A nanobody against a Polyangiaceae HAD family hydrolase

The target was a HAD family hydrolase from a Polyangiaceae bacterium, possibly a single domain of a larger protein. The site was a patch of helices, strands and loops mixing charged and hydrophobic side chains. All structures and binding effects described here were computed, not measured.

Target sequence: MAKLLLVLDLDETLVHAREDALLGAPDWSIARYHVYKRPHVDWFLETVLARYEVAIWTAAGRTYAEAVVDRLLGAAASKLAFLWCAERCTQRFDHETRNRDTVKKLLKVRRRGYDLARVVAVDDTASKYQLSYGNLVVVPPFEGDRLDQELSRLARYLAYLDGFRDVRPVEKRGWRSRAAGDDF

Starting nanobody: QVQLQESGGGLVQPGGSLRLSCAASGFTFSISSMGWFRQAPGKEREFVAASTRSGILTNYADSVKGRFTISTDNAKNTVYLQMNSLNSGDTAVYYCAAVDLGIGGWRKRRLYDYWGQGTQVTVSS

A model of the two together, with the target as the first chain:
Amino acid sequence: MAKLLLVLDLDETLVHAREDALLGAPDWSIARYHVYKRPHVDWFLETVLARYEVAIWTAAGRTYAEAVVDRLLGAAASKLAFLWCAERCTQRFDHETRNRDTVKKLLKVRRRGYDLARVVAVDDTASKYQLSYGNLVVVPPFEGDRLDQELSRLARYLAYLDGFRDVRPVEKRGWRSRAAGDDF
Amino acid sequence: QVQLQESGGGLVQPGGSLRLSCAASGFTFSISSMGWFRQAPGKEREFVAASTRSGILTNYADSVKGRFTISTDNAKNTVYLQMNSLNSGDTAVYYCAAVDLGIGGWRKRRLYDYWGQGTQVTVSS
Repeated sequence: MAKLLLVLDLDETLVHAREDALLGAPDWSIARYHVYKRPHVDWFLETVLARYEVAIWTAAGRTYAEAVVDRLLGAAASKLAFLWCAERCTQRFDHETRNRDTVKKLLKVRRRGYDLARVVAVDDTASKYQLSYGNLVVVPPFEGDRLDQELSRLARYLAYLDGFRDVRPVEKRGWRSRAAGDDF
Repeated sequence: QVQLQESGGGLVQPGGSLRLSCAASGFTFSISSMGWFRQAPGKEREFVAASTRSGILTNYADSVKGRFTISTDNAKNTVYLQMNSLNSGDTAVYYCAAVDLGIGGWRKRRLYDYWGQGTQVTVSS
């Protein structure tokens, strides 16, 4: 089996950035943004980088994304398969909501030589992967809750997914309930 | 398209220093990273260093860490390589390279879209 590729979102998945500070001190300030790390993010990134190919794909601008990645990973940023930002996203009109959606088209990942049967995208916003729902694990958005346990749950669930030749037909709704138990 | 022009090569004694420059011209707005590779006679082209245009993320080959420093001047579309404590193993043609849109595999020469013609660095006796 090909090594699993994780394509991780940045904002509301690994960190939370805002112009107005929360009551607690931010982990960093980057330009006008106060940035808060999701609980367990350092352990999570170390764990997944040791086992999988890891990439970051964010709808944010490149300068901000590079600054956050430098703070999160430092020298380990060179281990990322890629860092893609807003310029790699596609705008798509959603006729039902009458809004423009930002879409992360996994065809672009396939064109880099990755087997989509072995790609897992992680994002808090499902519509970003509306063309590839079978590849998507939706995480609850991180907005500063210091008691958040989602990344430790996610790490266990990713280990479960790693056992499949094709991750796309695996039912992923309800993953959080299964990841909370020890029945992986 | 994008043209890359290296400068600053030359002859230097062991222990000496050189500063290489690479200026990008043409349609440069999409370039996300620039870097340096080198090729000694009879050897394959090898990675030296790379930086994002912001200068925030950098990477170095193990053989040059602590001796070489990559830096950028985004306003001039220029990347620099400061080479200190040079030794005979650093003798090579140094090539500037650039990646269009996105960052990935900085060490992998096949992922670089544009290349300069090279500048010779010779560290003699």

Numbering runs sequentially along each chain, without an antibody scheme. Replaced residues are always the binder's, and their contact partners the target's. The starting nanobody set CDR2 against the target helix carrying E66 and D70, CDR3 along the stretch from L83 to R88, and CDR1 against R62. Each mutant was made from, and compared with, the best design so far, called the parent sequence.

The first mutant was S54Y/N59S/L111Q. In CDR2, S54 had hydrogen-bonded to target E66 and N59 to S78, while L111 in CDR3 only grazed R112. The mutant was predicted to bind less strongly than the parent sequence. It could not be placed reliably on the target, so its contacts were unknown, but both hydrogen-bonding side chains had changed size and may have lost their fit.

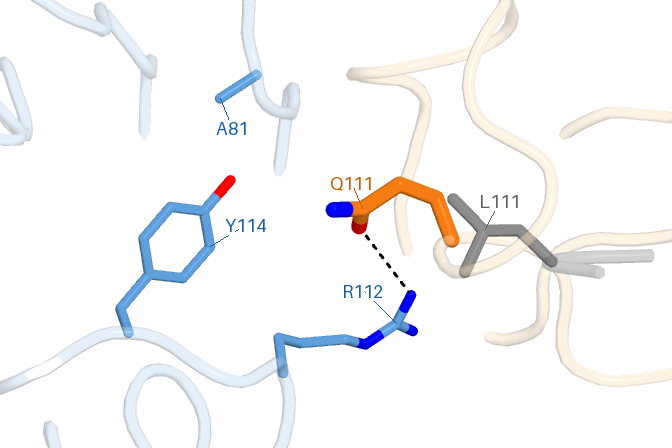
L111Q near target A81, R112 and Y114, with the old side chain gray, the new one orange and target residues blue. Only one of the repeated predictions is pictured each time, with dashes for its possible hydrogen bonds; a bond that most other predictions lack is treated as absent in the text.

S54H/I103F/G104L changed the same serine along with CDR3 residues I103, whose backbone bonded to that of target L83, and G104, which brushed A81 and F82. Weaker binding was expected. No dependable pose emerged; every replacement added bulk, so crowding was one possibility.

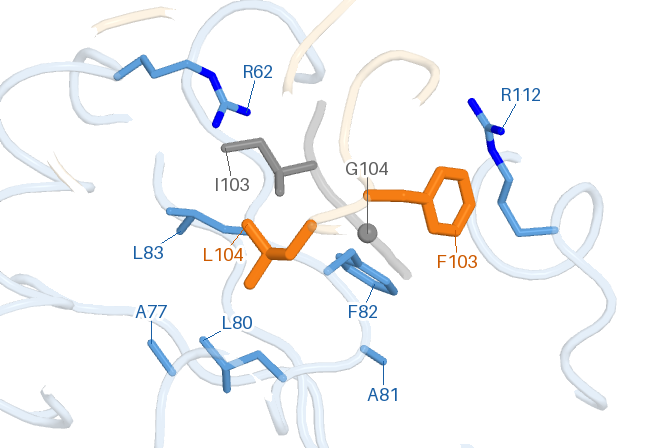
I103F/G104L beside target L80, A81, F82 and L83.

T52K/L57R/I103R/G104I altered those two CDR3 positions and two in CDR2, where T52 had hydrogen-bonded to target E66 and L57 had rested against E66, V69 and D70. The result was a predicted loss of affinity, with the binding mode unresolved. Positive charges might seem suited to the acidic helix, but long, charged side chains may have fitted poorly where compact or hydrophobic ones had been.

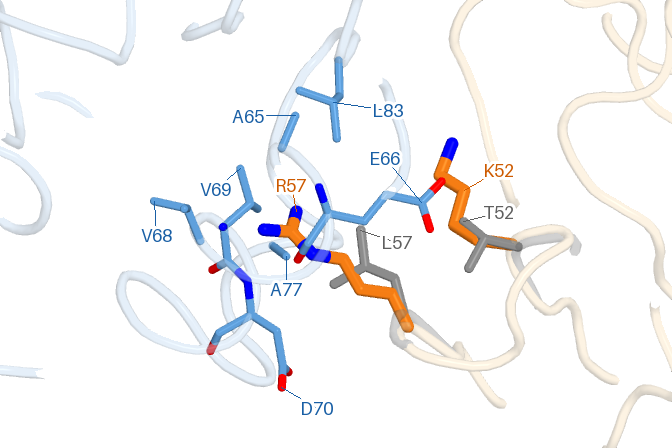
T52K/L57R laid onto the parent pose, near target E66, V69 and D70.

T52Y/S54L/N59Y/L101E replaced the CDR2 hydrogen bonders and CDR3's L101, which had leaned on target E87 and bonded to R88 through its backbone. It was a weaker predicted hit than the parent sequence. Its placement was uncertain, though losing the small hydroxyl side chains around E66 was a plausible cost.

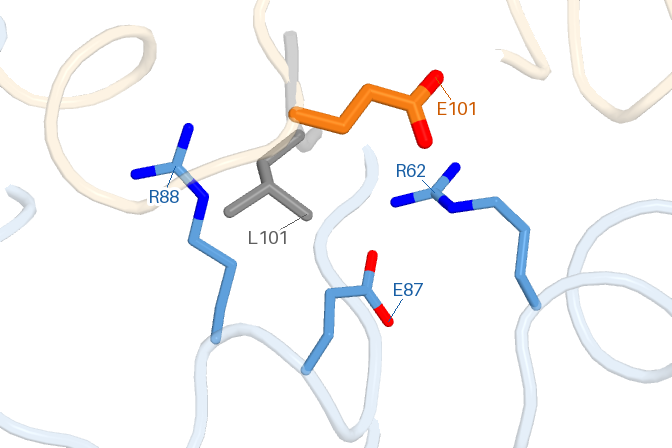
L101E laid onto the parent pose, near target R62, E87 and R88.

S54G/L101F/I103L removed the serine's hydroxyl from target E66 and reshaped the hydrophobic CDR3 residues next to E87 and L83. This mutant was computed to bind less strongly, and again it had no trustworthy pose. Glycine could not keep the serine's side-chain hydrogen bond, but the CDR3 replacements may also have contributed.

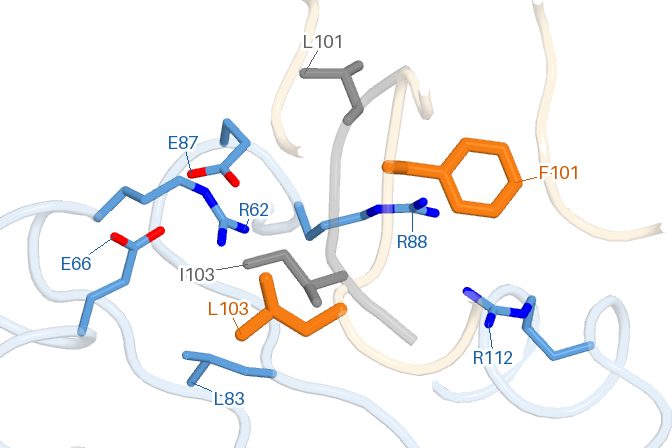
L101F/I103L laid onto the parent pose, near target L83, E87 and R88.

L101D/G102T/R110M lay wholly in CDR3. L101 had contacted target E87 and R88, G102 had skimmed R62, L83, W84 and R88, and R110 had no lasting partner. Stronger binding was expected, and this became the parent sequence. D101 hydrogen-bonded to W84 and formed salt bridges with R88 and R112, whereas T102 only brushed F82 and L83 and M110 stayed free. A carboxylate between target arginines was the likeliest source of the gain, although it was not tested alone.

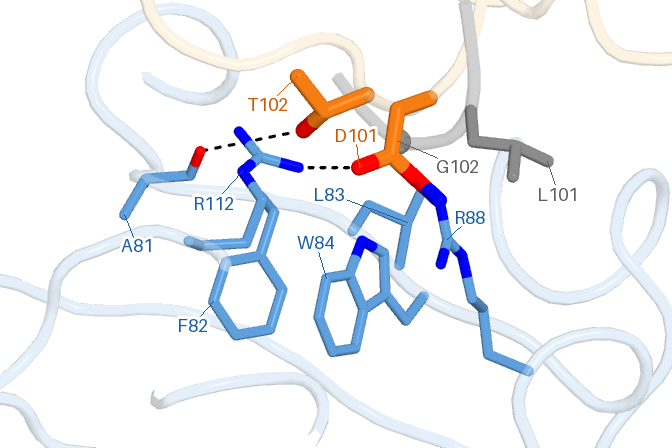
L101D/G102T with the old binder laid onto the new pose, near target W84, R88 and R112.

I56V/D101E/G104R lengthened that aspartate, trimmed CDR2's I56, which had lain against target E66, A67 and D70, and replaced G104 near S78, L80 and A81. A large loss of affinity was predicted, and the complex could not be modelled reliably. Glutamate kept the charge but may have overshot the aspartate's partners, and an added arginine may have suited this basic region poorly.

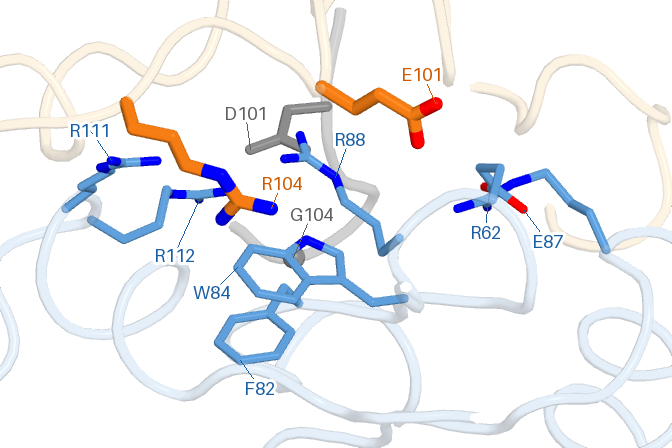
D101E/G104R laid onto the parent pose, near target W84, R88 and R112.

In S32K/I103V, the CDR1 serine had scarcely reached target R62, and the isoleucine had rested on L83. The mutant was a stronger predicted hit and became the parent sequence. K32 lay against R62 and E87, V103 nestled among L80, F82 and L83, and binder T102 now met R62. Lysine's reach and valine's snugger fit could each have helped.

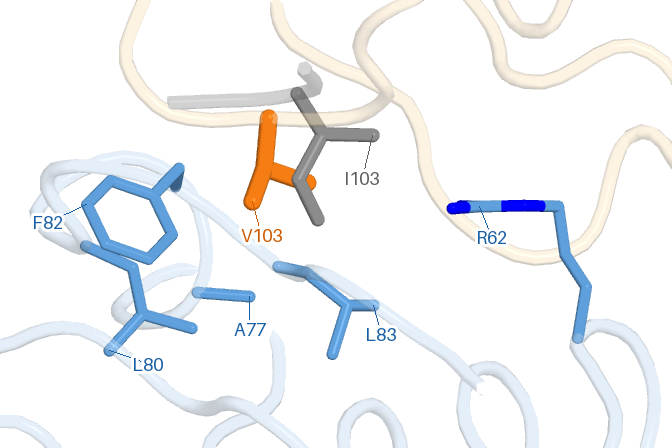
I103V beside target L80, F82 and L83.

L57F/N59S/V103A/G105S changed L57 on the acidic helix, N59 at target S78, V103 in its hydrophobic niche and G105, which had no steady partner. It was predicted to bind far less strongly than the parent sequence. With no settled pose, the cause was open, though alanine would have filled less of the niche and phenylalanine needed more room than leucine.

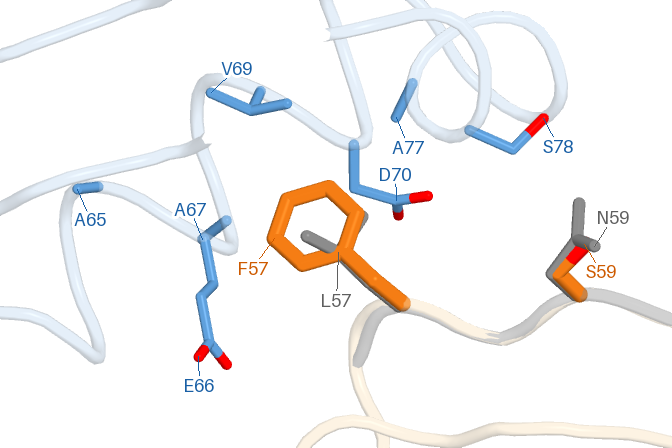
L57F/N59S laid onto the parent pose, near target E66, V69, D70 and S78.

D100N/T102K/V103P/G104A rewrote the middle of CDR3. D100 had formed a salt bridge and a backbone hydrogen bond with target R88, T102 had hydrogen-bonded to R62 and the L83 backbone, and V103 and G104 lay by L80. Much weaker binding was expected, and the binder's position was left undefined. Removing an acid and adding a lysine among target arginines was probably unfavorable, and proline may have distorted the loop.

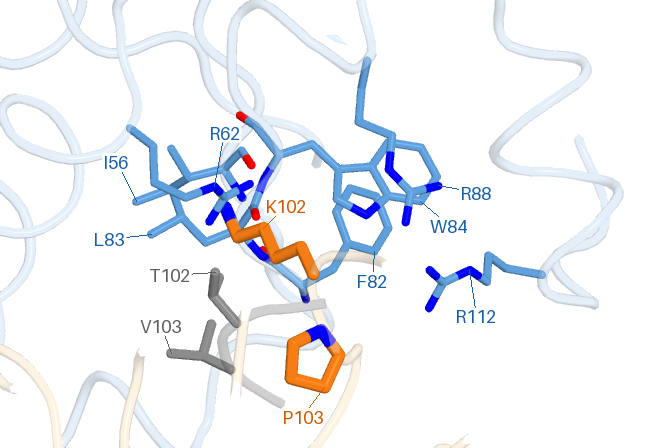
T102K/V103P laid onto the parent pose, near target R62, F82, L83 and R88.

L57F/T102A replaced the leucine lying on target E66, V69 and D70 and the threonine bonded to R62 and L83. Predicted affinity fell sharply, with no credible pose. An aromatic ring may have fitted the helix badly, but its effect could not be separated from the change at 102.

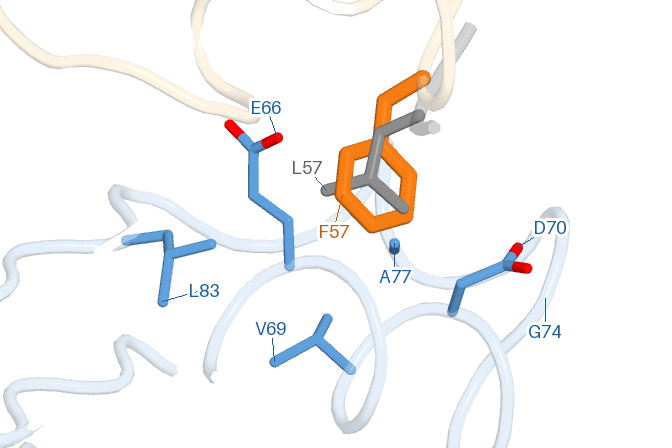
L57F beside target E66, V69 and D70.

I56V/D101N made two conservative replacements, at residues that in this parent touched target E66 and salt-bridged to R112, respectively. It was a far weaker predicted hit, and its placement was unreliable. Asparagine kept aspartate's shape without its charge, suggesting that the charge mattered. However, I56V had also accompanied D101E and could have contributed both times.

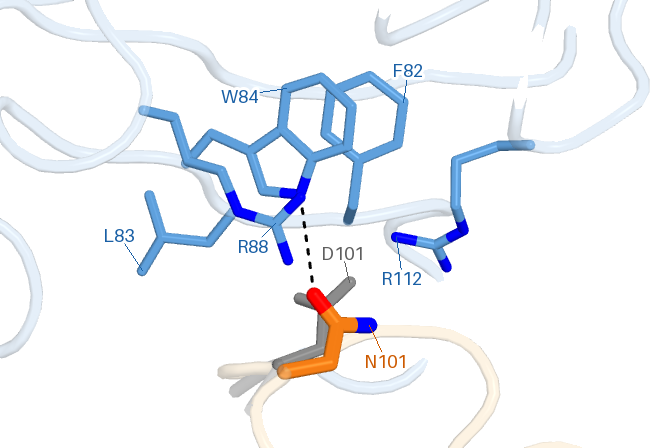
D101N beside target W84, R88 and R112.

I56G/T102S/V103A/G104R shrank the side chains meeting target E66, R62 and the L80/F82/L83 niche, and put arginine in place of the glycine near S78. The mutant was computed to bind far less strongly. No firm pose was found, but less hydrophobic surface in both loops would plausibly have loosened the fit.

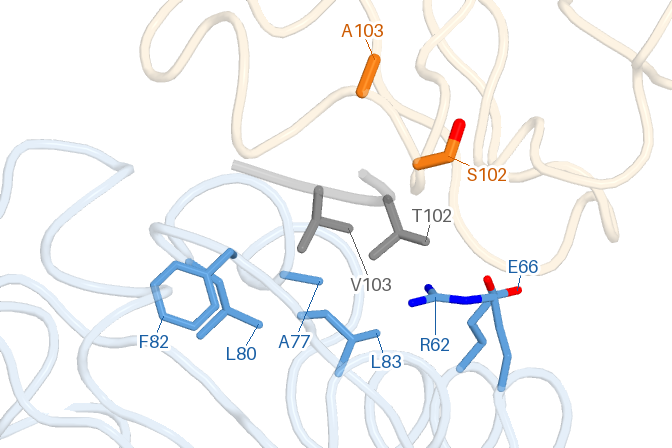
T102S/V103A laid onto the parent pose, near target R62, L80, F82 and L83.

T52N/S54R/D101S/T102N changed both hydroxyl partners of target E66, the aspartate paired with R112 and the threonine at R62. Much weaker binding was expected, with the pose again unresolved. The new side chains were all polar, so the loss hinted that specific length and charge mattered more than polarity.

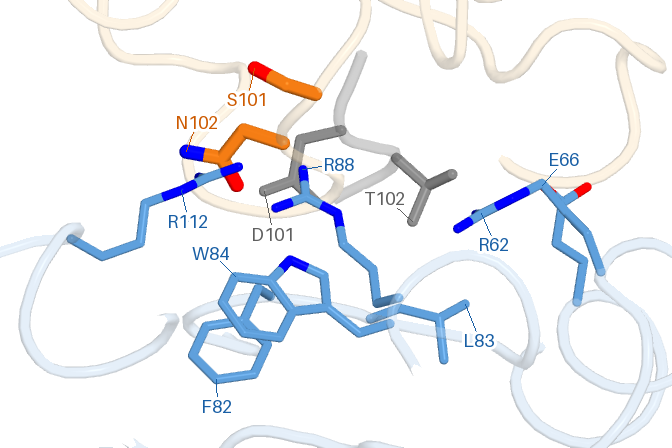
D101S/T102N laid onto the parent pose, near target R62, W84, R88 and R112.

N59T/D101W/G104S replaced the asparagine bonded to target S78, the aspartate at R112 and the glycine skirting S78, L80 and A81. The prediction was a large affinity loss, without a usable pose. Tryptophan was bulky and could form no salt bridge, consistent with a preference for a short acid at 101.

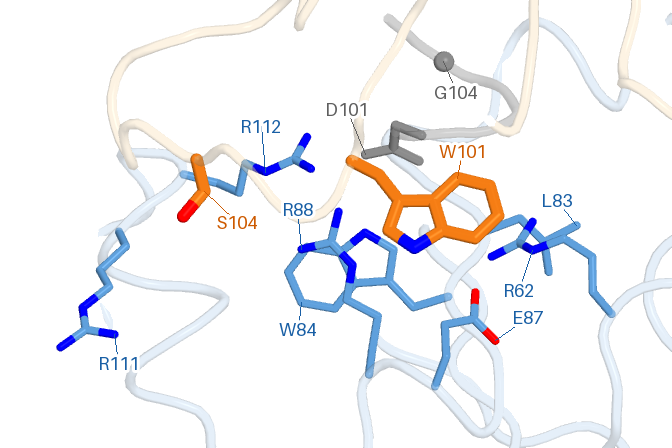
D101W/G104S laid onto the parent pose, near target W84, R88 and R112.

D100E/T102G/G104I/K108P altered D100 at target R88, T102 at R62 and L83, the lightly engaged G104, and K108, which had no lasting contact. This was a far stronger predicted hit and became the parent sequence. E100 kept the R88 salt bridge, I104 settled against A77 and S78, G102 only grazed R62 and L83, and P108 stayed clear. Binder D101 gained contacts with F82 and W84 and a backbone-to-backbone hydrogen bond with L83, while N59 lost its hydrogen bond to S78 and V103 left L80 and F82.

Restoring glycine may have let CDR3 reseat along the target strand, with isoleucine adding a hydrophobic anchor, but no replacement was isolated. The threonine's hydrogen bonds were evidently dispensable here. G104I had also appeared in a weaker mutant, so any benefit depended on its context.

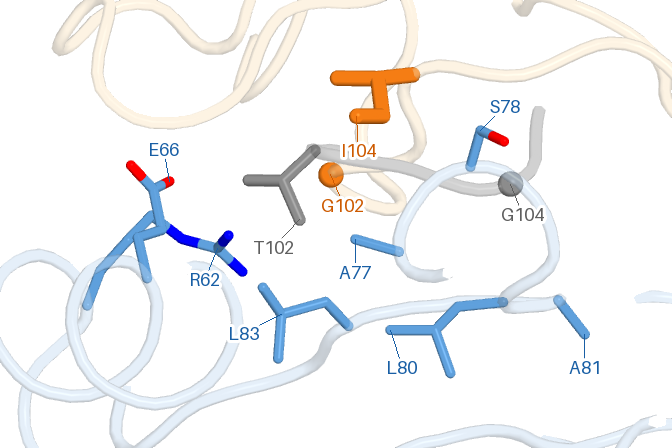
T102G/G104I beside target R62, A77, S78 and L83.

K32E/R107S reversed the charge of the lysine lying on target R62 and E87 and removed a CDR3 arginine that had salt-bridged to E53, hydrogen-bonded to the K79 backbone and rested on A81. The mutant was predicted to bind less strongly than the parent sequence. E32 gained a salt bridge to R62 but sat close to the like-charged E87, and S107 held no steady contact. Binder E100 added a backbone bond to R88, V103 regained F82 and R109 bonded to the backbone of target G113. These gains apparently did not offset the repulsion and the lost arginine contacts.

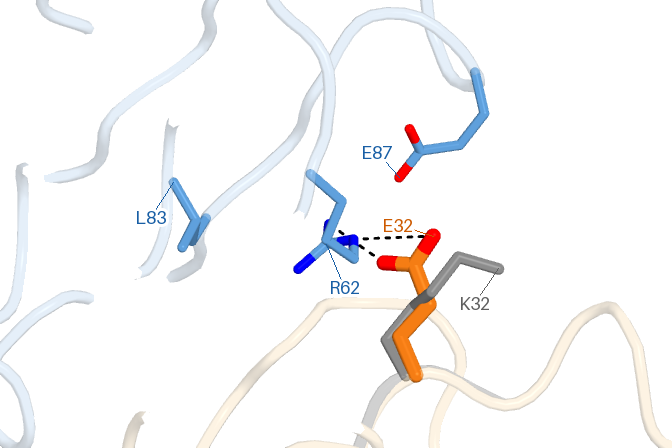
K32E beside target R62 and E87.

I56Y/G102K enlarged the isoleucine against target E66 and the glycine that skimmed R62 and L83. Much weaker binding was expected, and no reliable pose was obtained. Lysine at 102, as in its earlier appearance, may have crowded the loop and been repelled by R62, although the tyrosine could have been responsible too.

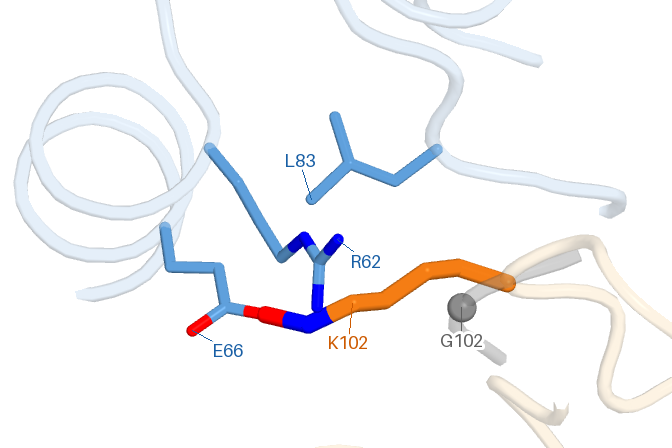
G102K beside target R62, E66 and L83.

The best design overall was the one that followed D100E/T102G/G104I/K108P. It differed from the start by S32K/D100E/L101D/I103V/G104I/K108P/R110M, had a confidently modelled interface and was predicted to bind far more strongly.

Its sequence: QVQLQESGGGLVQPGGSLRLSCAASGFTFSIKSMGWFRQAPGKEREFVAASTRSGILTNYADSVKGRFTISTDNAKNTVYLQMNSLNSGDTAVYYCAAVEDGVIGWRPRMLYDYWGQGTQVTVSS

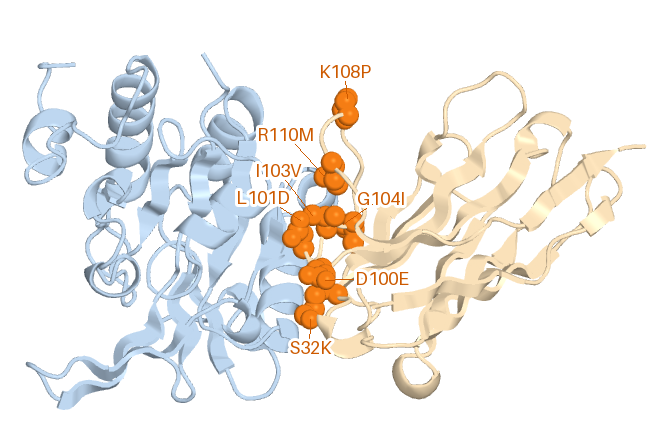
The whole final complex, with the target pale blue, the binder pale orange and side chains that differ from the start as orange spheres.

For this target, the predictions favored a CDR3 whose acids face the arginines: an acid at binder 100 for target R88, and specifically aspartate at 101, reaching R88, R112 and W84 while its backbone pairs with L83. They favored a small residue at 102, best of all glycine in the final loop, with valine at 103 and isoleucine at 104 against target A77 and S78. Binder R107 and R109 answered target E53, binder D113 paired with R112, and lysine at 32 lay across R62 and E87. In CDR2 they favored keeping the small hydroxyls of T52 and S54 on target E66, the aliphatic I56 and L57 on that helix, and N59 by S78.

Every mutant that altered CDR2 was predicted to be weaker, although each also changed CDR3. With the same caution about combined replacements, the predictions argued against lengthening or neutralizing D101, placing lysine at 102 or arginine at 104, shrinking 103 to alanine, and pairing an acid at 32 with the loss of R107.